# Side-chain swaps in a minibinder against a Faecalimonas umbilicata HTH domain-containing protein

The target was an HTH domain-containing protein from Faecalimonas umbilicata.

Target sequence: MSFQERLVIEKLYKNNMNLSEMNALAGILNRNRVTVYREIMKNTNNGMELYDARKAQKRFLEEQNKRVQIKKEKRNKNVQRVEELLVLSPTIKQKEIAEIIGCSRSTVANYMKQIRLKEEEEKA

Starting minibinder sequence: SERDFERMFNIGPEILFGLNSSRLSEEEKDEIKDIVYDILEAFDRGRGTARDRRIMEAALRLVREKSQ

Folding the sequences together gives this model.
């Protein structure tokens, strides 16, 4: 949802909107009404506060950054698990690694590439 | 149906507003929020069931019981 869409919500949202009013707001935004309702409740403390578009935008950006960090941490953990498996079983196949970790073969190949690059940097 | 969605939509806000004053944990509050949104989406798409309605009503009862 764009900041401009959030400004429309800020202007038009009123406490205790009924379904007809929610349908109209969702129609103006050209968005699914449950999606719009969820956005509003998330950013009004479940309807107890006014919707503040700048505060909602800030929260959205912070949540995006958190998802990026969680994804990065998961990747780092999986790369470490691949390193450990290669130490324990040097002849292990990429298919077997993928089954153990619960990811695709292509993802395993990317992790192994990352491991090789890291080893090359450590030698420098 | 649209009438079924409207019924759920009218219950949803009471659950969500009640969470603000409830003694429920933050994890329980988040779980209840997800349930409310999932059920609203199911009824919006015409896939809502009698079980979904009973879950929504049970959530309302739980929030009322945990209200201060």
């Amino acid at each position: 949802m764009s900041f401009q869409e959030r400004l429309v919500i800020e202007k038009l949202y009123k406490n205790n909107m009924n379904l007809s009013e929610m349908n109209a707001l969702a129609g103006i935004l050209n968005r699914n009404r449950v999606t719009v309702y969820r956005e509003i409740m998330k950013n009004t403390n479940n309807g107890m506060e006014l919707y503040d578009a700048r505060k909602a935008q800030k929260r959205f950006l912070e949540e995006q950054n958190k998802r990026v960090q969680i994804k990065k941490e998961k990747r780092n953990k999986n790369v470490q698990r691949v390193e450990e498996l290669l130490v324990l079983s040097p002849t292990i196949k990429q298919k077997e690694i993928a089954e153990i970790i619960g990811c695709s073969r292509s993802t395993v190949a990317n992790y192994m590439k990352q491991i090789r690059l890291k080893e090359e940097e450590e030698k420098a | 149906s649209e009438r079924d969605f409207e019924r759920m939509f009218n219950i949803g806000p009471e659950i969500l507003f009640g969470l603000n004053s409830s003694r429920l944990s933050e994890e329980e509050k988040d779980e209840i929020k997800d349930i409310v949104y999932d059920i609203l989406e199911a009824f919006d798409r015409g896939r809502g069931t009698a079980r979904d309605r009973r879950i929504m009503e049970a959530a309302l009862r739980l929030v009322r019981e945990k209200s201060q």

Every structure and outcome described here was computed, and none rests on a binding measurement.

## Trial 1: F5W

Phe5, in the binder's first helix, lay against target Leu19, Arg33 and Val34. Predicted affinity for the target was reduced after F5W, and the starting sequence remained the working design. The variant could not be placed on the target with confidence. The larger indole ring may not have fitted the space that these residues left for a phenyl ring.

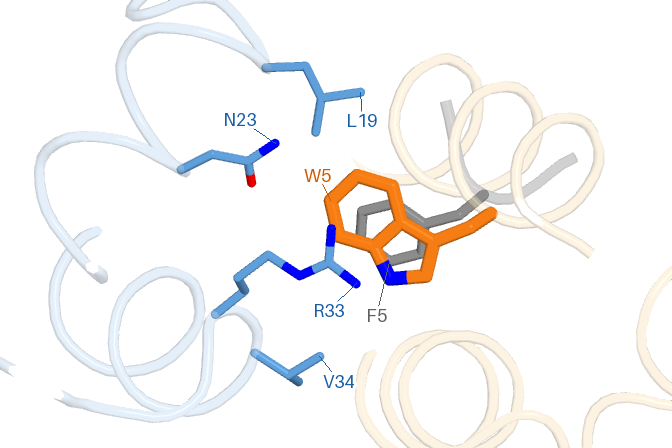
F5W beside target Leu19, Asn23, Arg33 and Val34, with the old side chain in gray, the new one in orange and target residues in blue. Each close-up shows one of several predicted models, with close polar atoms joined by dashes; the description keeps to bonds found in a majority of the models.

## Trial 2: E41Q

Glu41, in the binder's second helix, only grazed target Val34 and Arg38. With E41Q, modelled engagement with the target intensified, and the variant became the working design. Gln41 settled against Val34, and binder Asp34 gained a salt bridge to target Arg38. A neutral amide may have been easier to seat beside valine than a carboxylate, although the new salt bridge could also have contributed.

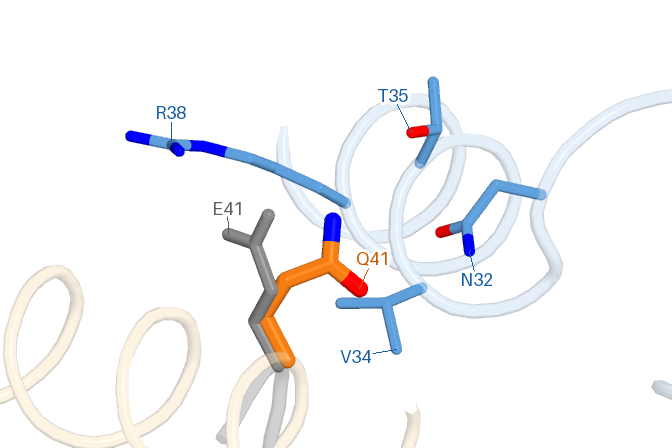
E41Q with target Asn32, Val34, Thr35 and Arg38.

## Trial 3: D34E

Asp34, in the binder's second helix, formed that salt bridge with target Arg38. Predicted affinity was essentially flat after D34E, so the swap was not kept. Glu34 made the same bridge, suggesting that the flexible arginine could meet an acid of either length.

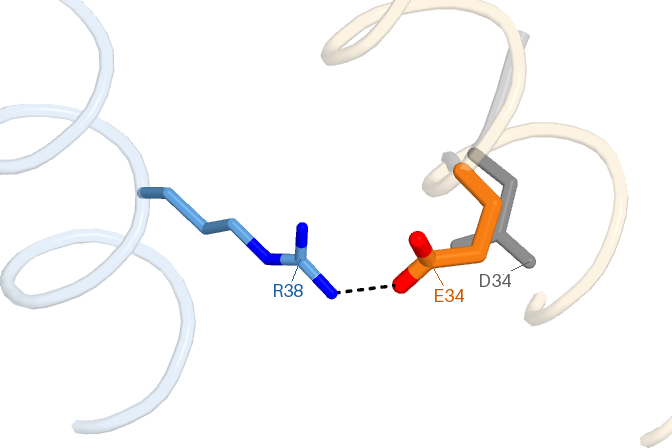
D34E with target Arg38.

## Trial 4: Q41L

Binder Gln41 rested against target Val34. For the Q41L variant, predicted affinity stayed about level with the working design, which retained glutamine. Leu41 also contacted Val34. Although leucine is a natural partner for valine, the added hydrophobicity apparently offered no net benefit here.

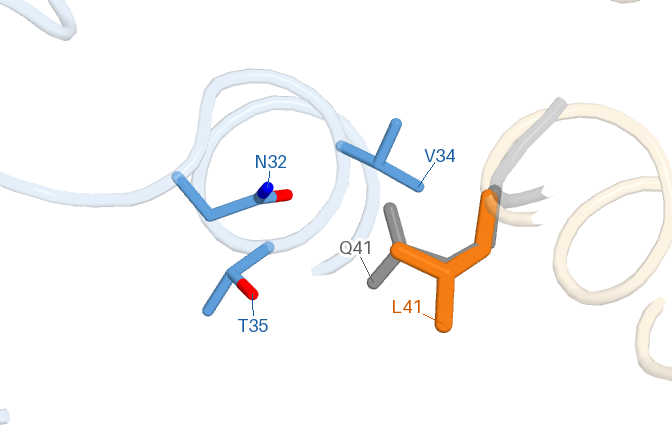
Q41L with target Asn32, Val34 and Thr35.

## Trial 5: D44K

Asp44, in the binder's second helix, hydrogen-bonded to target Asn32, lay against Arg33 and Val34, and formed a salt bridge with Arg33. The D44K variant was predicted to be a severely impaired binder and was set aside. No reliable binding arrangement emerged. Lysine removed the carboxylate and introduced a positive charge near Arg33, probably turning attraction into repulsion.

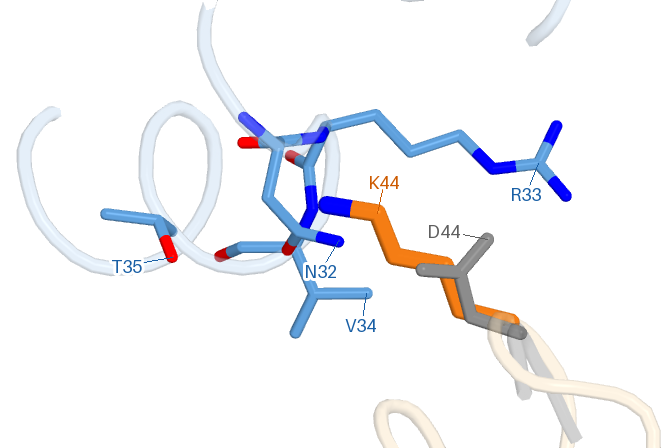
D44K, laid onto the earlier design's pose, with target Asn32, Arg33, Val34 and Thr35.

## Trial 6: D44L

D44L replaced the same binder aspartate, the partner of target Asn32, Arg33 and Val34, with an uncharged side chain. The calculations indicated that this swap strongly disfavored complex formation, and Asp44 stayed. The variant's position on the target was again uncertain. Because leucine carries no charge, repulsion could not explain both results, and loss of the hydrogen bond and salt bridge was the likelier common cause.

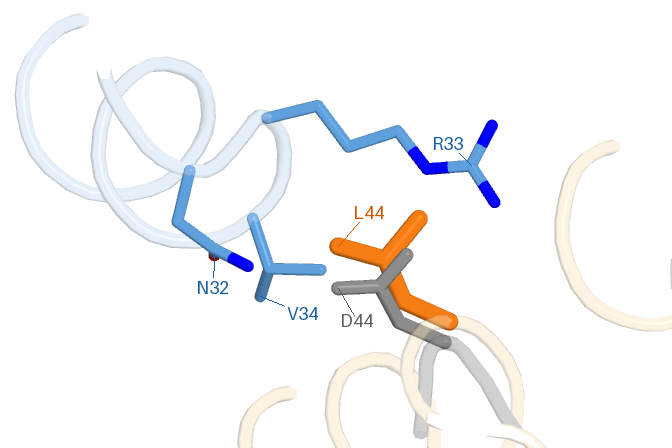
D44L, laid onto the earlier design's pose, with target Asn32, Arg33 and Val34.

## Trial 7: K33E

Lys33, in the binder's second helix, made only marginal contact with Asn46 in a target loop. Predicted affinity improved after K33E, which joined E41Q in the working design. Glu33 formed a hydrogen bond to Asn46. A carboxylate is a good acceptor for an asparagine amide, and its negative charge probably also suited the neighborhood of target Lys42 better than a second lysine did.

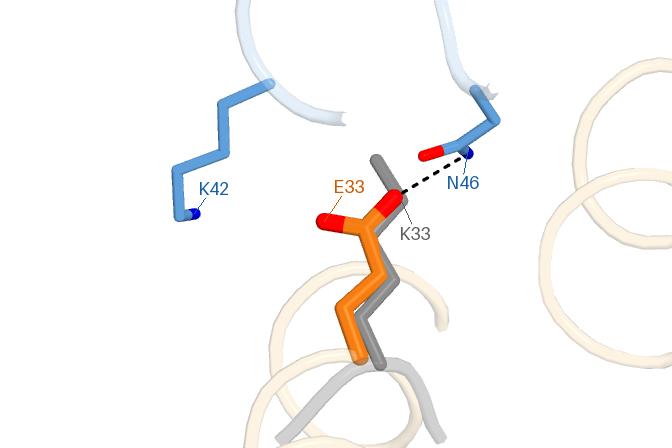
K33E with target Lys42 and Asn46.

## Trial 8: F17V

Phe17, in the binder's first helix, leaned on Met48 in a target loop. The F17V variant's modelled engagement remained steady, and phenylalanine was retained. The smaller Val17 only brushed target Asn46 and Met48. Since most of the contact disappeared at no evident cost, the ring at this position seemed to contribute little.

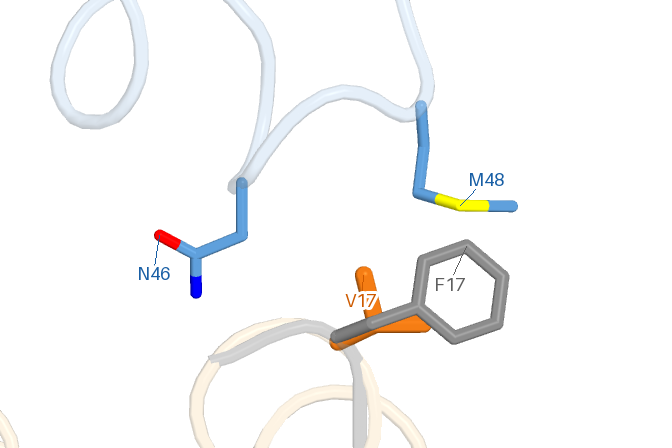
F17V with target Asn46 and Met48.

## Trial 9: Y37F

The binder's Tyr37, in its second helix, lay against the target's own Tyr37 and against Arg38. Predicted affinity was roughly flat after Y37F, and the swap was not adopted.

Phe37 preserved both contacts and also reached target Met41 and Lys42. Elsewhere, binder Leu16 gained contact with Met41, while binder Asp34 and Asp38 formed salt bridges to target Lys42 and Arg38, respectively. The hydroxyl thus appeared dispensable, but the contacts did not explain why these additions brought no gain.

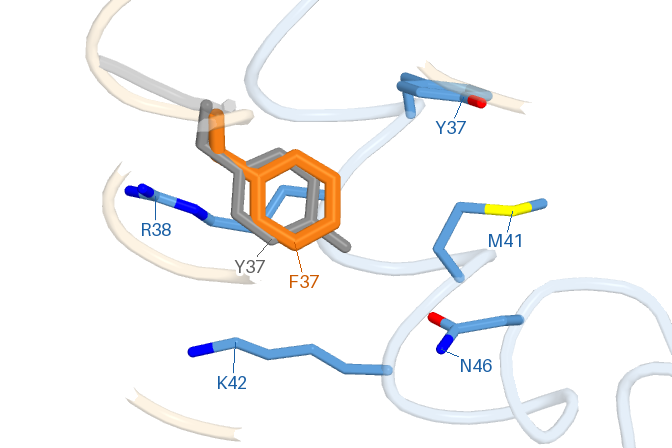
Y37F with target Tyr37, Arg38, Met41, Lys42 and Asn46.

## Trial 10: E2Y

Glu2, near the start of the binder's first helix, formed a salt bridge with target Arg33. For the E2Y variant, predicted affinity fell far below that of the working design, so Glu2 was kept. The modelling gave no dependable placement for this variant. Tyrosine can stack against arginine but cannot balance its charge, and the result suggested that Arg33 was best served by both binder acids, Glu2 and Asp44.

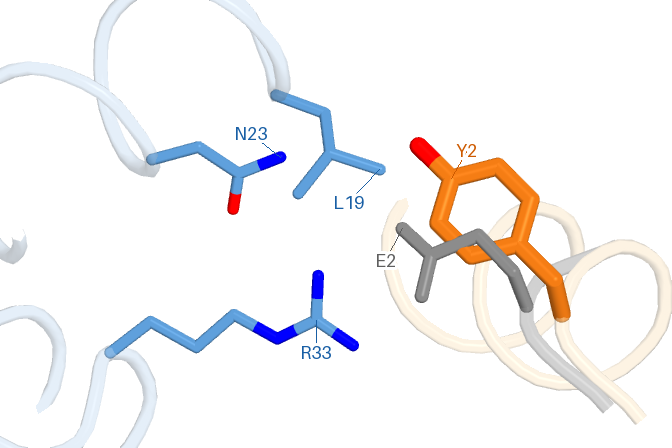
E2Y, laid onto the earlier design's pose, with target Leu19, Asn23 and Arg33.

## Trial 11: F9M

Phe9, in the binder's first helix, sat against a hydrophobic patch formed by target Leu19, Met22 and Tyr37. The F9M variant was predicted to be a much poorer binder and was discarded.

Met9 still touched Leu19 and Tyr37 but no longer reached Met22. Farther along the helix, binder Leu16 lost its packing against target Tyr37 and Asn46, and binder Asn20 lost its hydrogen bond to the backbone of target Asn45. These distant losses suggested that the broad, rigid ring helped seat the whole helix in a way that flexible methionine could not.

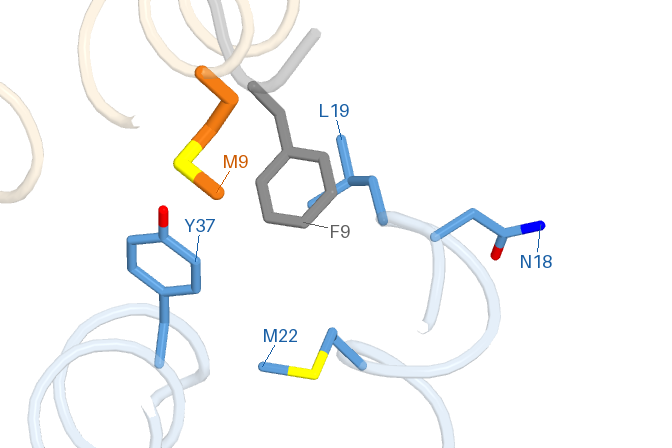
F9M with target Asn18, Leu19, Met22 and Tyr37.

## Trial 12: E33F

Binder Glu33 was hydrogen-bonded to target Asn46. According to the calculations, E33F strongly disfavored complex formation, and the working design kept glutamate.

Phe33 lay against target Arg38, Met41 and Lys42, and binder Pro13 gained contact with target Tyr37. However, the bond to Asn46 was gone, as was the one from binder Asn20 to the backbone of target Asn45. The added nonpolar contact apparently could not replace these polar links to the loop, consistent with the earlier preference for glutamate over lysine.

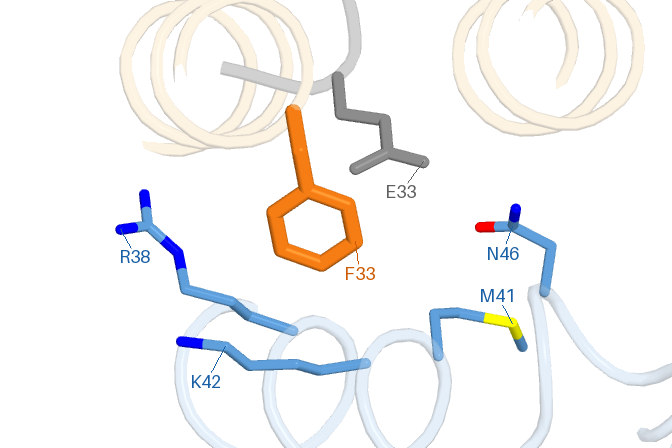
E33F with target Arg38, Met41, Lys42 and Asn46.

## Trial 13: Y37T

Y37T exchanged the binder's Tyr37, which rested against target Tyr37 and Arg38, for a small polar residue. Predicted affinity was sharply reduced, and the swap was rejected. No trustworthy model of the complex was obtained. Given that phenylalanine had been tolerated, loss of the aromatic ring was the probable cause. Threonine was likely too short to cover the same surface, and its branched side chain is also less favorable in a helix.

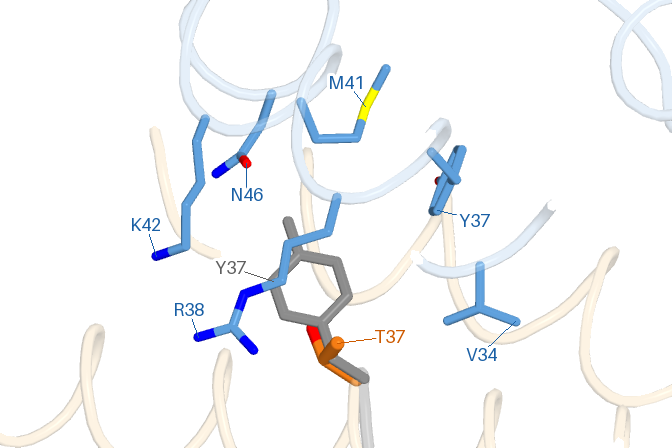
Y37T, laid onto the earlier design's pose, with target Val34, Tyr37, Arg38, Met41, Lys42 and Asn46.

## Trial 14: N20Q

Asn20, in the binder's first helix, hydrogen-bonded to the backbone of target Asn45. With N20Q, modelled engagement faded greatly, so asparagine remained. Gln20 lay against target Asn46 without making the backbone bond. A backbone group has little freedom to follow its partner, and one extra methylene probably carried the amide out of alignment.

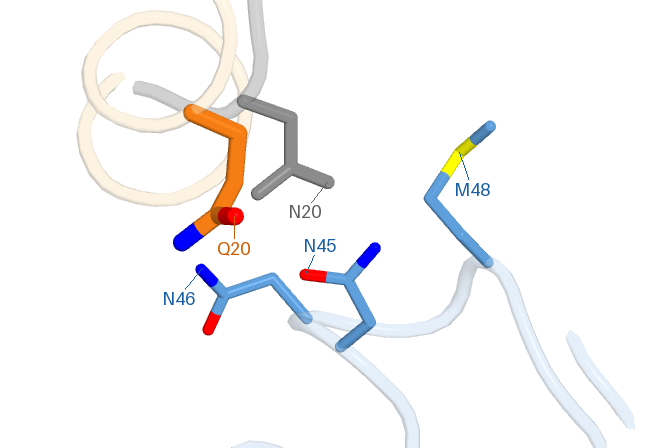
N20Q with target Asn45, Asn46 and Met48.

## Trial 15: P13H

Pro13, in the binder's first helix, made only light contact with target Tyr37 in the working design. Predicted affinity went up after P13H, and the swap was carried forward alongside E41Q and K33E.

His13 hydrogen-bonded to target Asn16 and Tyr37 and nestled against Tyr37 and Met41. Binder Leu16 gained contact with Met41 and binder Glu33 formed a salt bridge with target Lys42, while binder Phe9 lost touch with target Met22. The imidazole probably suited this partly polar site by supplying both a flat packing surface and hydrogen-bonding nitrogens. Removing proline may also have eased the local helix geometry.

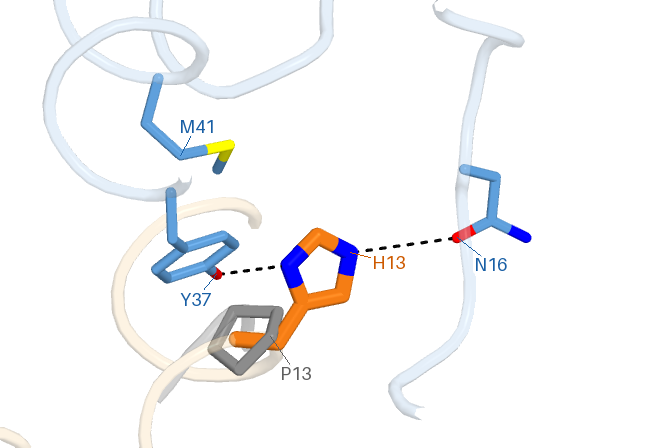
P13H with target Asn16, Tyr37 and Met41.

## Trial 16: Q41E

Binder Gln41 by now hydrogen-bonded to target Asn32 as well as contacting Val34, and Q41E restored the original glutamate. Predicted affinity stayed about level, and the working design retained Gln41.

Glu41 kept the Val34 contact but not the bond to Asn32, and binder His13 lost its bond to target Asn16. The contacts did not explain why this reversal was neutral when E41Q had helped. Glutamine's advantage may have depended on the rest of the binder, which had since acquired Glu33 and His13.

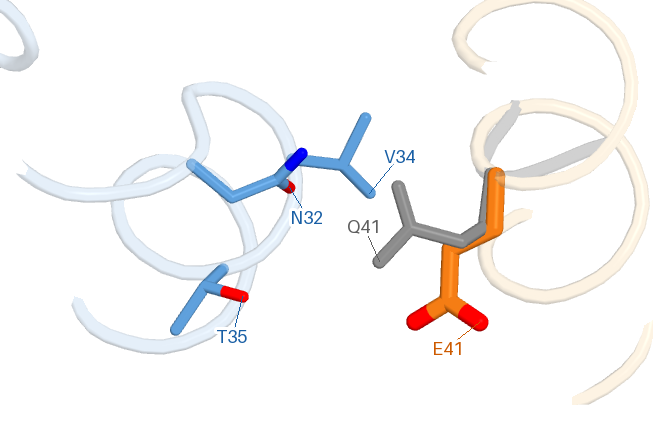
Q41E with target Asn32, Val34 and Thr35.

## Trial 17: D44I

Binder Asp44 still hydrogen-bonded to target Asn32, formed a salt bridge with Arg33, and lay against Arg33 and Val34. The D44I variant was predicted to be a greatly impaired binder and was not kept.

Ile44 maintained the packing against Arg33 and Val34 but made neither polar interaction. The hydrogen bond from binder His13 to target Asn16 and the salt bridge from binder Asp34 to target Arg38 also disappeared. Together with the lysine and leucine results, this pointed to the carboxylate as the important feature of position 44.

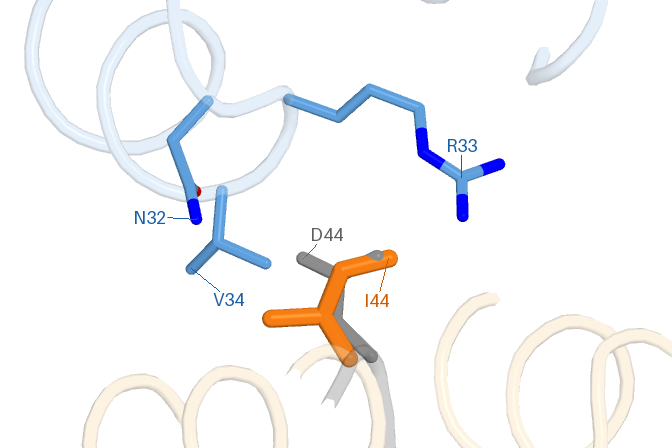
D44I with target Asn32, Arg33 and Val34.

## The resulting design

The best design overall combined P13H, K33E and E41Q. It was predicted to bind far better than the starting sequence, and its interface was modelled with confidence.

Final minibinder sequence: SERDFERMFNIGHEILFGLNSSRLSEEEKDEIEDIVYDILQAFDRGRGTARDRRIMEAALRLVREKSQ

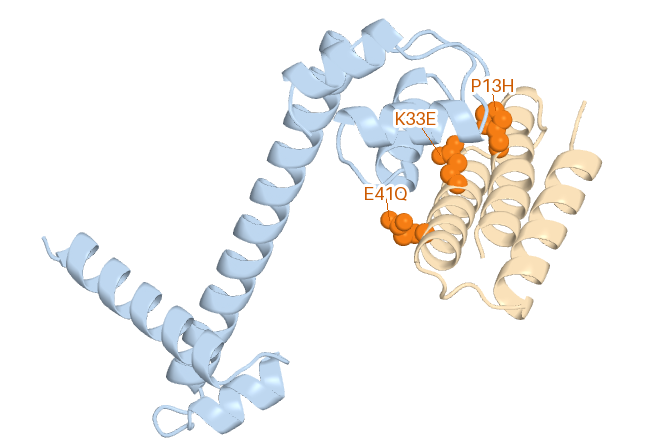
The whole final complex, with the target in pale blue, the binder in pale orange and the side chains changed by P13H, K33E and E41Q as orange spheres.

## What the predictions favored against this target

The predictions favored acids facing the target's basic residues. Binder Glu2 and Asp44 both paired with target Arg33, and Asp44 also bonded to Asn32. Glutamate at binder position 33 served target Asn46 and Lys42, while either acid at position 34 reached Arg38.

Aromatic rings were favored over the target's Leu19, Val34 and Tyr37: phenylalanine at binder positions 5 and 9, and tyrosine or phenylalanine at 37. Histidine at binder position 13 combined packing with hydrogen bonds to target Asn16 and Tyr37, and asparagine at 20 had the length to meet the backbone of target Asn45. Binder Glu6, Leu16 and Leu40 also lined the interface but were never varied. Positions 17 and 41 were more permissive, with glutamine at 41 helping in only one background.

The predictions argued against replacing the acids at binder positions 2, 33 and 44 with nonpolar or aromatic residues, and against lysine at 33 or 44. They also disfavored enlarging the ring at 5, removing it at 9 or 37, and lengthening the amide at 20. Additional contacts alone did not reliably improve predicted binding, particularly when they came at the cost of a hydrogen bond.